The target was the nicotianamine synthase protein from Bacillaceae.

Target sequence: MTIIQTCTRFCEKMCCDYPVCARLGALYYAPIVDKEADLAKVCEGDRVLCIGGGRTPFTACLFAEKTGAAVTVIDNDPEVIEPAERFVKGWSLQKGDIDIVFEDGRFVNPSYYDLVHLALQVIPQAKIIEDLTELMARNGRGKLLYRTPRQFAEQQYPSCLLSAKGEECSDKAAHTGATMIGETVLFDASESSGAAFKAKKREVQAG

Starting minibinder sequence: MRVLTKEEAKLFMEKFEETAIEFLERLEKGELSPVEKILFVFYVIGVNAFLSYQEEQVEEIKEEKREFVEEQKQ

Predicted structure:
Amino acid sequence: MTIIQTCTRFCEKMCCDYPVCARLGALYYAPIVDKEADLAKVCEGDRVLCIGGGRTPFTACLFAEKTGAAVTVIDNDPEVIEPAERFVKGWSLQKGDIDIVFEDGRFVNPSYYDLVHLALQVIPQAKIIEDLTELMARNGRGKLLYRTPRQFAEQQYPSCLLSAKGEECSDKAAHTGATMIGETVLFDASESSGAAFKAKKREVQAG
Amino acid sequence: MRVLTKEEAKLFMEKFEETAIEFLERLEKGELSPVEKILFVFYVIGVNAFLSYQEEQVEEIKEEKREFVEEQKQ
Repeated sequence: MTIIQTCTRFCEKMCCDYPVCARLGALYYAPIVDKEADLAKVCEGDRVLCIGGGRTPFTACLFAEKTGAAVTVIDNDPEVIEPAERFVKGWSLQKGDIDIVFEDGRFVNPSYYDLVHLALQVIPQAKIIEDLTELMARNGRGKLLYRTPRQFAEQQYPSCLLSAKGEECSDKAAHTGATMIGETVLFDASESSGAAFKAKKREVQAG
Repeated sequence: MRVLTKEEAKLFMEKFEETAIEFLERLEKGELSPVEKILFVFYVIGVNAFLSYQEEQVEEIKEEKREFVEEQKQ
């Protein structure tokens, strides 16, 4: 785990213990999630999956509150589940719904969801993106949002560097402010072309 | 605020990493007060904000240079 990732996990733990840190986190993530919800055109009643929500699933809470969506958050770390549930309860949502589930993001069936959101720190991000976009393209529907690091943080997220290469992009939003998140990329299977299929075919041949 | 050179940005990141490592070692030893922990959260946020601002300024300069060159061709 890189030093930036270690510091991020520390800040998450502080957000569980200190309301001032949680309010700061909400302030810094709100404009990111606003852009992401607009980018993917998320509506009330949509089913959203957040992969890798962590102890303080700010993204899920902000998505649900902004849009009224039904959000499922999965994480493959069992120690995260109870803290995340407490964090969501403390958020006291005015609209939308959140369910926290212990699950491995590698084996998700995207057909149950209108939108899948992949956190920056999920490993292996590139493989999960590849598998999800392939399944969505076969179904001809579904949307994937994934985050890429800012340039200064790229060395701290080497798995994200691999995912940024060769992946199809339907649209994207650039972010400003105090986060390590540079952009959010949208893949919309209803708009996708053969480019994603070609990129995946070449990567399989190389590996 | 001025834009750092590539060498200055690298040195800045090295100093941040050194500071973070020292902080995390003291955390493991139980040597930090609650105030010190909260201040480190602000420090991390401040470093991220500063680096994000640097990247945005570099991009703005590049766009201004492209616009200037394009205008001179007309």

Every structure and effect reported here came from computational prediction, not from measurement.

Carrying E17H+F42H+E55Y, the binder was predicted to form a less stable complex than the starting design, which remained the current lead. Neither sequence could be placed reliably on the target, so no contacts could explain the effect of these changes in the binder's first and second helices.

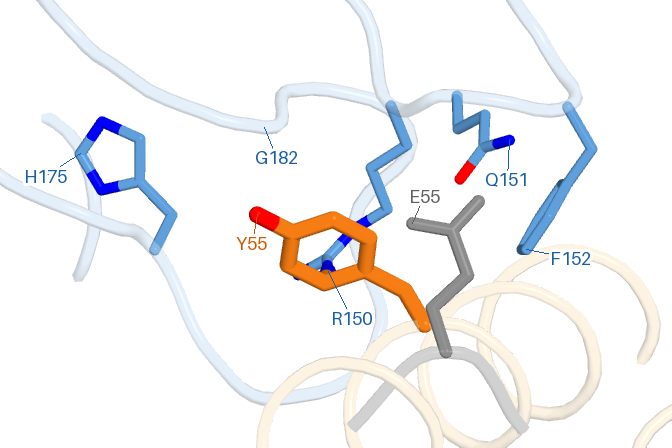
The E55Y change beside target Arg150, Gln151 and Phe152, with the old side chain in gray, the new one in orange and target residues in blue. Dashes in these pictures mark polar contacts in a single prediction; the text goes by what most predictions agree on, which may be fewer bonds.

Of the starting design and the E56D variant, the better predicted binder was the variant, which became the lead. A defined binding mode now emerged. Asp56, in the binder's second helix, formed a salt bridge with target Arg150, lay against Thr176 and hydrogen-bonded to the Gly177 backbone. Aspartate is one methylene shorter than glutamate, and may have held the same charge at a better distance from these loop residues.

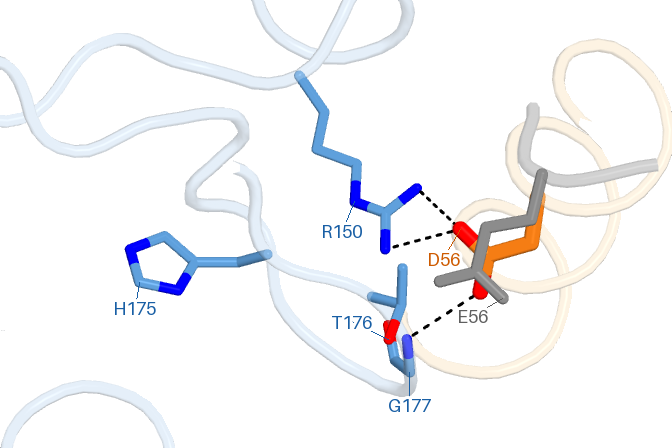
The E56D change with target Arg150, Thr176 and Gly177.

With F40T+V44A+D56E, the modelled interaction was far weaker than that of the current lead, and the binding mode became uncertain. Binder Phe40 had covered target Cys7 and Phe10, while Val44 had met Cys7 and Cys11. Smaller side chains would bury less of this hydrophobic helix face, but restoring Glu56 also undid the change that had established the binding mode, and could alone have explained the loss.

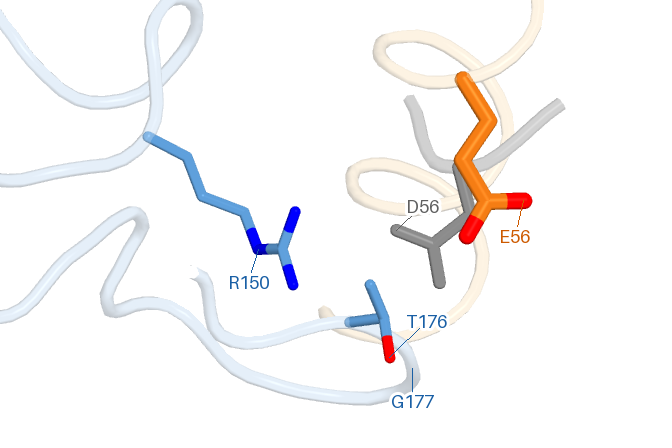
The D56E change with target Arg150, Thr176 and Gly177.

The complex carrying E63K appeared about as stable in the prediction as that of the lead, and the change was not retained. Neither side chain at this second-helix position made lasting contact with the target, which probably explained why the charge reversal mattered little.

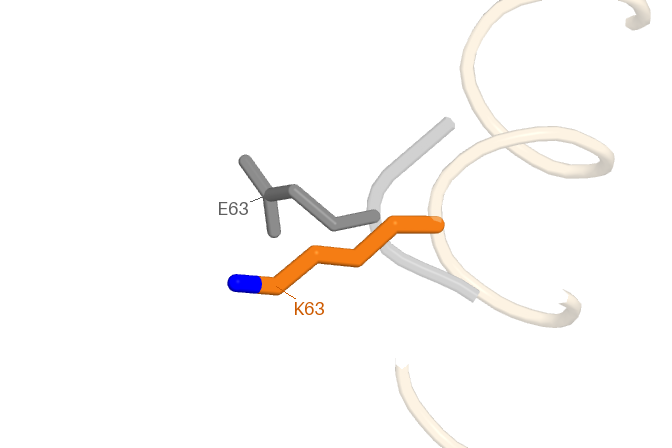
The E63K change, with no target residue near enough to be drawn.

Between the current lead and the E55Q variant, the prediction favored the lead. Binder Glu55 had formed a salt bridge with target Arg150 and hydrogen bonds to the backbone of Gln151 and Phe152. Glutamine still rested against all three but lost those polar bonds, while binder Ala49 gained contact with target Ala178. As the two side chains are similar in shape, the carboxylate was probably what this site required.

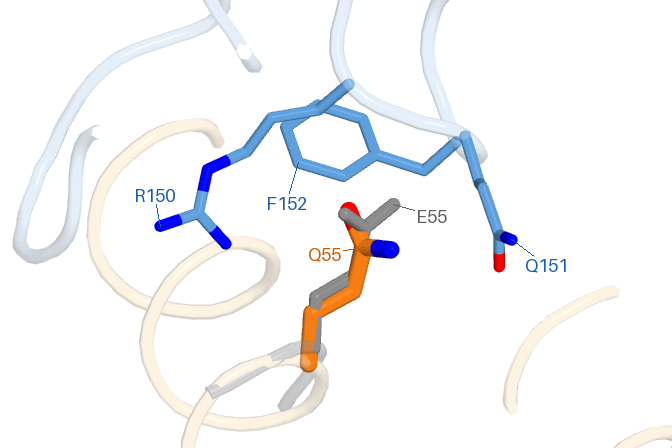
The E55Q change with target Arg150, Gln151 and Phe152.

Carrying P34I+A49Y+S52Q, the binder was expected to interact far more weakly than the lead, and it had no dependable placement. In its second helix, Pro34 had only grazed target Tyr18, and Ala49 had grazed Ala178. Ser52 had been closely fitted, touching target Ala178 and hydrogen-bonding to the Gly177 and Thr179 backbone and, through its own backbone, to Arg150. Larger residues at 49 and 52 may have crowded the target loop, although no change was tested alone.

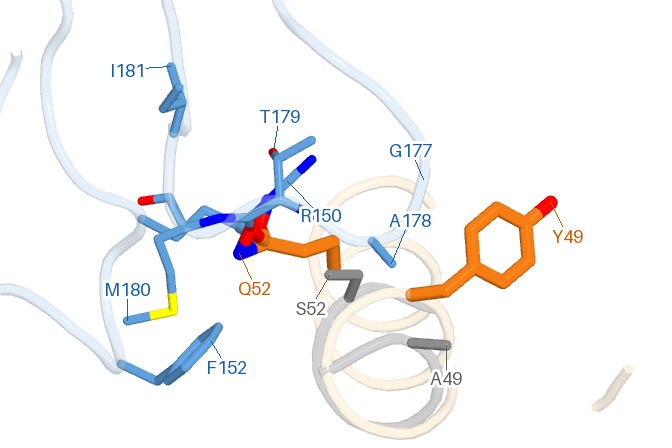
The S52Q and A49Y changes with target Arg150 and the loop from Gly177 to Met180.

With K37H, the computed complex was far less stable than that of the current lead, and its arrangement became uncertain. Lys37, early in the binder's second helix, had lain against target Phe10 and Met14. Lysine's long, flexible hydrocarbon stem can cover nonpolar residues while leaving its charge in water, something the shorter, rigid histidine probably could not reproduce.

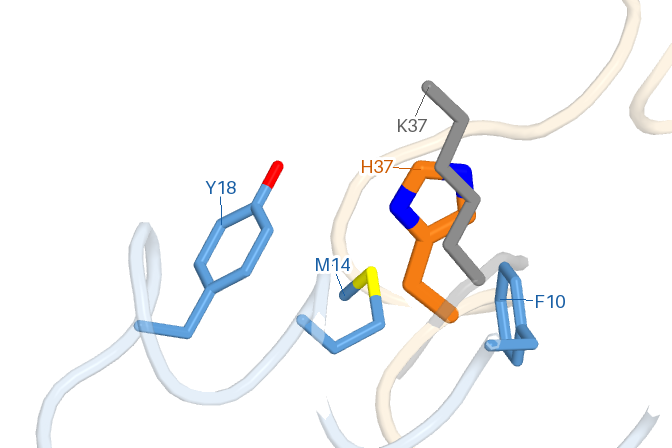
The K37H change with target Phe10, Met14 and Tyr18.

Of the current lead and the I45H variant, the variant was predicted to bind better, and it was carried forward. Both side chains at this second-helix position contacted target Leu24, so the direct contacts did not explain the gain. Elsewhere, binder Phe42 reached target Val20 and binder Ala49 reached target Ala178, suggesting that the helix had settled more closely along the surface.

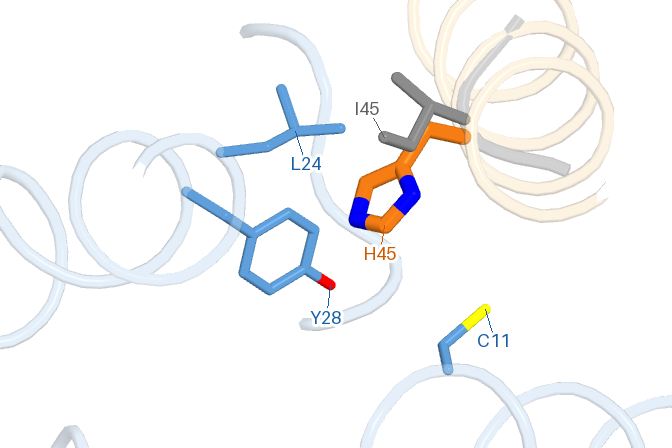
The I45H change with target Cys11, Leu24 and Tyr28.

The binder carrying L24F formed a stronger predicted interaction than the lead and replaced it. In the binder's first helix, Leu24 had touched only target Thr6, whereas phenylalanine also reached Ile3, Cys7 and Phe10. Binder Ala20 took over from Ile21 in contacting target Ile3. In this sequence context, the broader ring may have helped by covering nonpolar surface that leucine had left open.

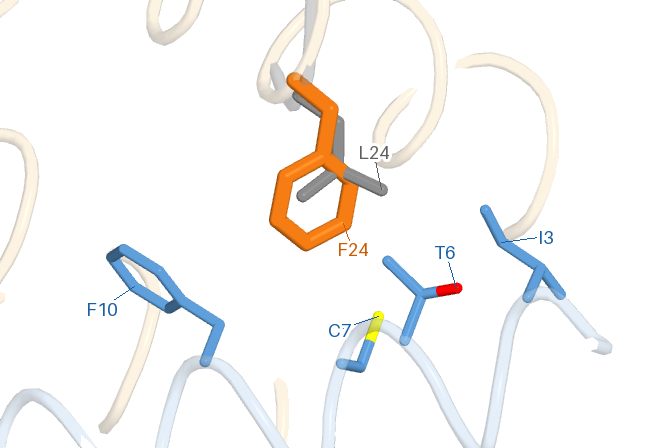
The L24F change with target Ile3, Thr6, Cys7 and Phe10.

Carrying L27Y+N48F+R66P, the modelled complex was more stable than that of the current lead, and all three changes were kept. Binder Tyr27 preserved leucine's contact with target Phe10, and position 66, in the third helix, remained out of contact. Asn48, in the second helix, had hydrogen-bonded to the backbone of target Met180, whereas Phe48 nestled against Ile4, Phe152 and Met180. Filling this hydrophobic site was a plausible source of the gain, though it was not isolated.

Other contacts shifted too. Binder Phe16 reached target Cys7 and Ser52 gained a hydrogen bond to Arg150, while binder Phe24, Ser52 and Glu55 lost their packing against target Ile3, Ala178 and Phe152, respectively.

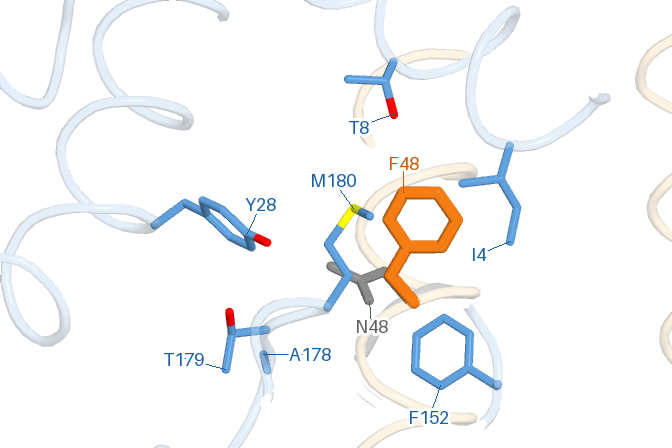
The N48F change with target Ile4, Phe152 and Met180.

Neither the current lead nor the K29R variant was clearly the better predicted binder, so Lys29 stayed. The change preserved a positive charge in the first helix, at a position where neither residue engaged the target consistently.

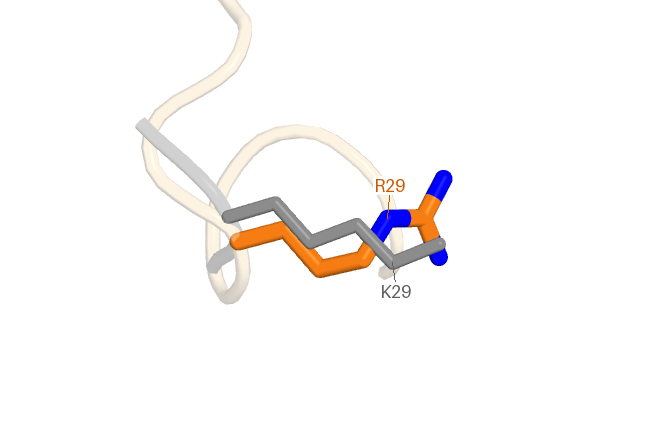
The K29R change, with no target residue close enough to show.

With H45W, the computed interaction was weaker than that of the lead. Binder His45 by now touched target Leu24 and Tyr28, and tryptophan kept both while adding Gly25. Binder Ser52 and Glu55 also gained contacts, but Phe48 lost target Phe152, and Tyr53 lost target Gly177 and Ala178. The bulkier ring may have displaced the second helix, improving local coverage at the expense of packing farther along.

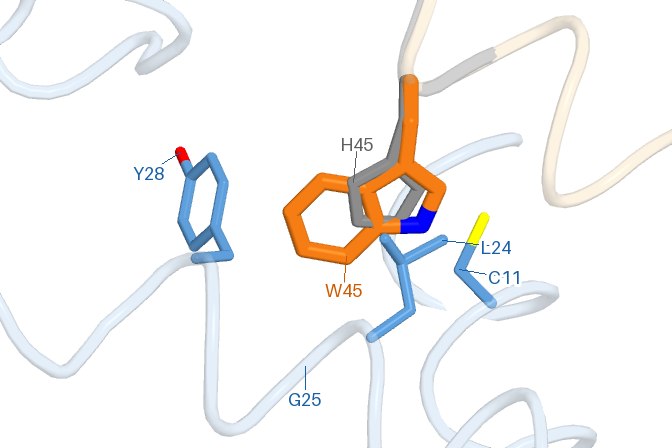
The H45W change with target Leu24, Gly25 and Tyr28.

The complex carrying Q54N+Q57L+Q72D was predicted to be far less stable than that of the current lead. None of these positions, in the binder's second and third helices, held a steady target contact before or afterward. Binder Phe48 nevertheless lost target Phe152, Ser52 lost a hydrogen bond to Arg150, and Glu17 lost Ile3, while Phe16, Glu55 and Glu59 gained contacts. An indirect effect on the binder's helices was possible, but the contacts did not identify the responsible change.

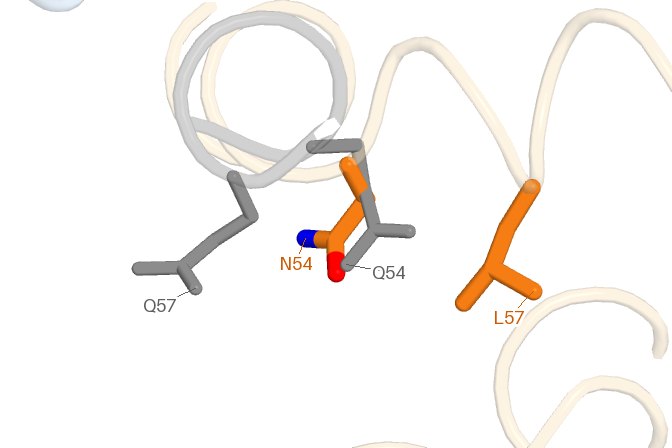
The Q54N and Q57L changes, with no target residue within drawing range.

Between the lead and the F24L variant, the prediction showed no clear preference, and Phe24 was retained. The restored leucine missed target Cys7 but touched Thr6 and now Phe10. Binder Phe16 and Phe23 lost contacts, while Tyr27 reached target Met14 and His45 reached Cys11. The earlier advantage of phenylalanine therefore seemed to depend on context, perhaps because its contact with target Ile3 had since disappeared.

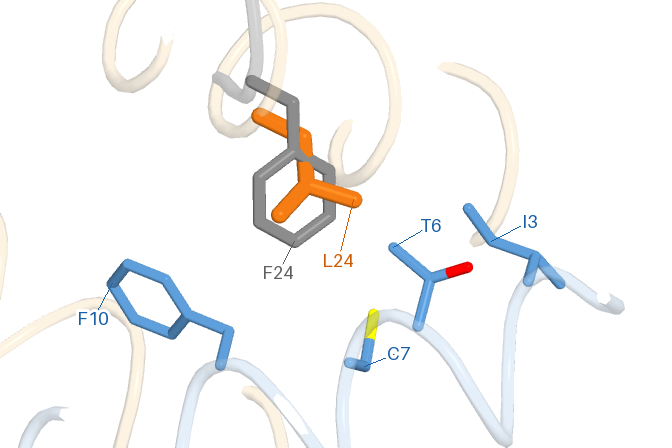
The F24L change with target Ile3, Thr6, Cys7 and Phe10.

Carrying I38W, the binder formed a predicted interaction that roughly matched that of the current lead, which was kept. Ile38, in the second helix, had contacted target Tyr18, Val20 and Cys21, and tryptophan exchanged Val20 for Met14 and Cys15. Binder Pro34 lost target Tyr18, Val41 lost Cys21 and Phe16 lost Cys7. These losses may have been offset by new packing from binder Phe24 and His45 and a hydrogen bond from Glu17 to target Gln156.

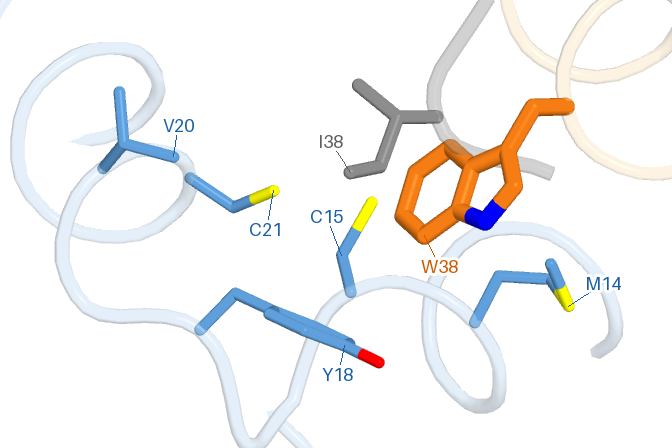
The I38W change with target Met14, Cys15, Tyr18, Val20 and Cys21.

With E60K, the modelled complex was about as stable as that of the lead, and the change was not adopted. Like position 63, this second-helix site had no persistent target partner, and its charge seemed unimportant.

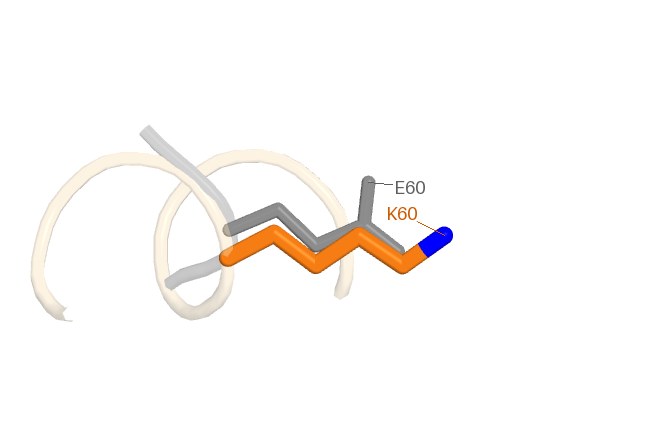
The E60K change, with no target residue close enough to appear.

Of the current lead and the I38F variant, the lead was by far the better predicted binder. Phenylalanine kept target Tyr18 and Cys21 and traded Val20 for Met14. As with tryptophan, binder His45 gained target Cys11 while Pro34 and Val41 lost contacts, but here Phe42 also lost target Val20. Size alone could not explain the result, since the larger tryptophan had been tolerated. Phenylalanine may have disturbed the same packing without tryptophan's compensating contacts, such as that with target Cys15.

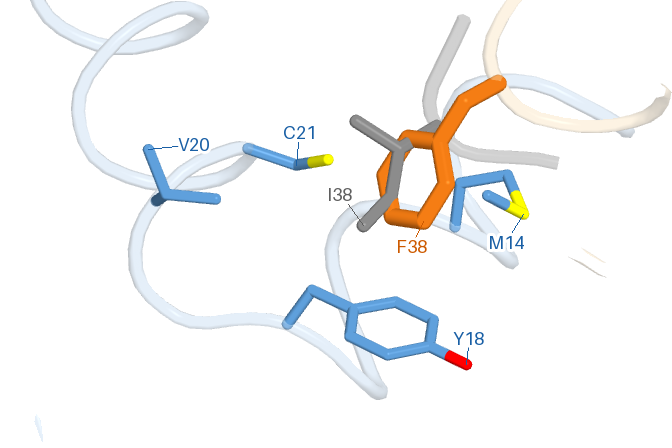
The I38F change with target Met14, Tyr18, Val20 and Cys21.

The best design overall carried L24F+L27Y+I45H+N48F+E56D+R66P. It was predicted to bind far better than the starting design, with a confidently modelled interface.

Final sequence: MRVLTKEEAKLFMEKFEETAIEFFERYEKGELSPVEKILFVFYVHGVFAFLSYQEDQVEEIKEEKPEFVEEQKQ

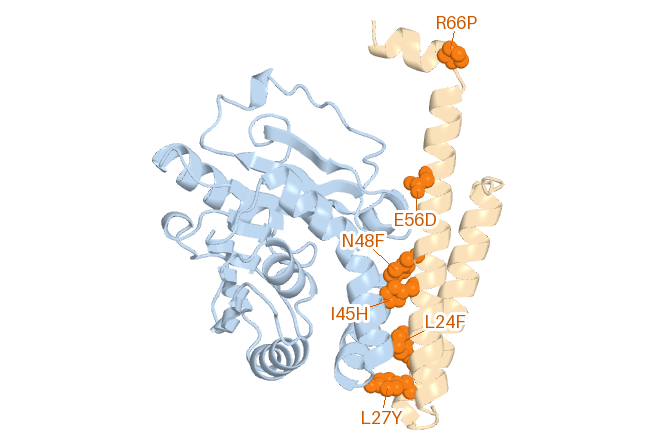
The whole final complex, with the target in pale blue, the binder in pale orange and side chains differing from the start as orange spheres.

Taken together, the predictions favored a binder that joined broad hydrophobic coverage to a closely fitted polar anchor. Binder Phe23, Phe24, Tyr27, Phe40, Val41 and Val44 covered the target helix around Cys7, Phe10 and Cys11, with leucine also acceptable at 24 in the final context. Long, flexible lysine was preferred to histidine at 37, beside target Phe10 and Met14. Isoleucine or tryptophan suited position 38, near target Tyr18 and Cys21, and histidine outperformed both isoleucine and tryptophan at 45, against target Leu24. Phe48 occupied the site formed by target Ile4, Phe152 and Met180, although its individual contribution was unresolved.

At the anchor, the predictions favored carboxylates against target Arg150, specifically glutamate at 55 and the shorter aspartate at 56, with small residues probably preferable at 49 and 52 beside the target's Gly177 to Thr179 loop. They disfavored neutralizing Glu55, lengthening Asp56 and placing phenylalanine at 38. Single changes away from the interface, at 29, 60 and 63, made little difference, but the combined changes at 54, 57 and 72 showed that positions without target contacts were not always free to vary.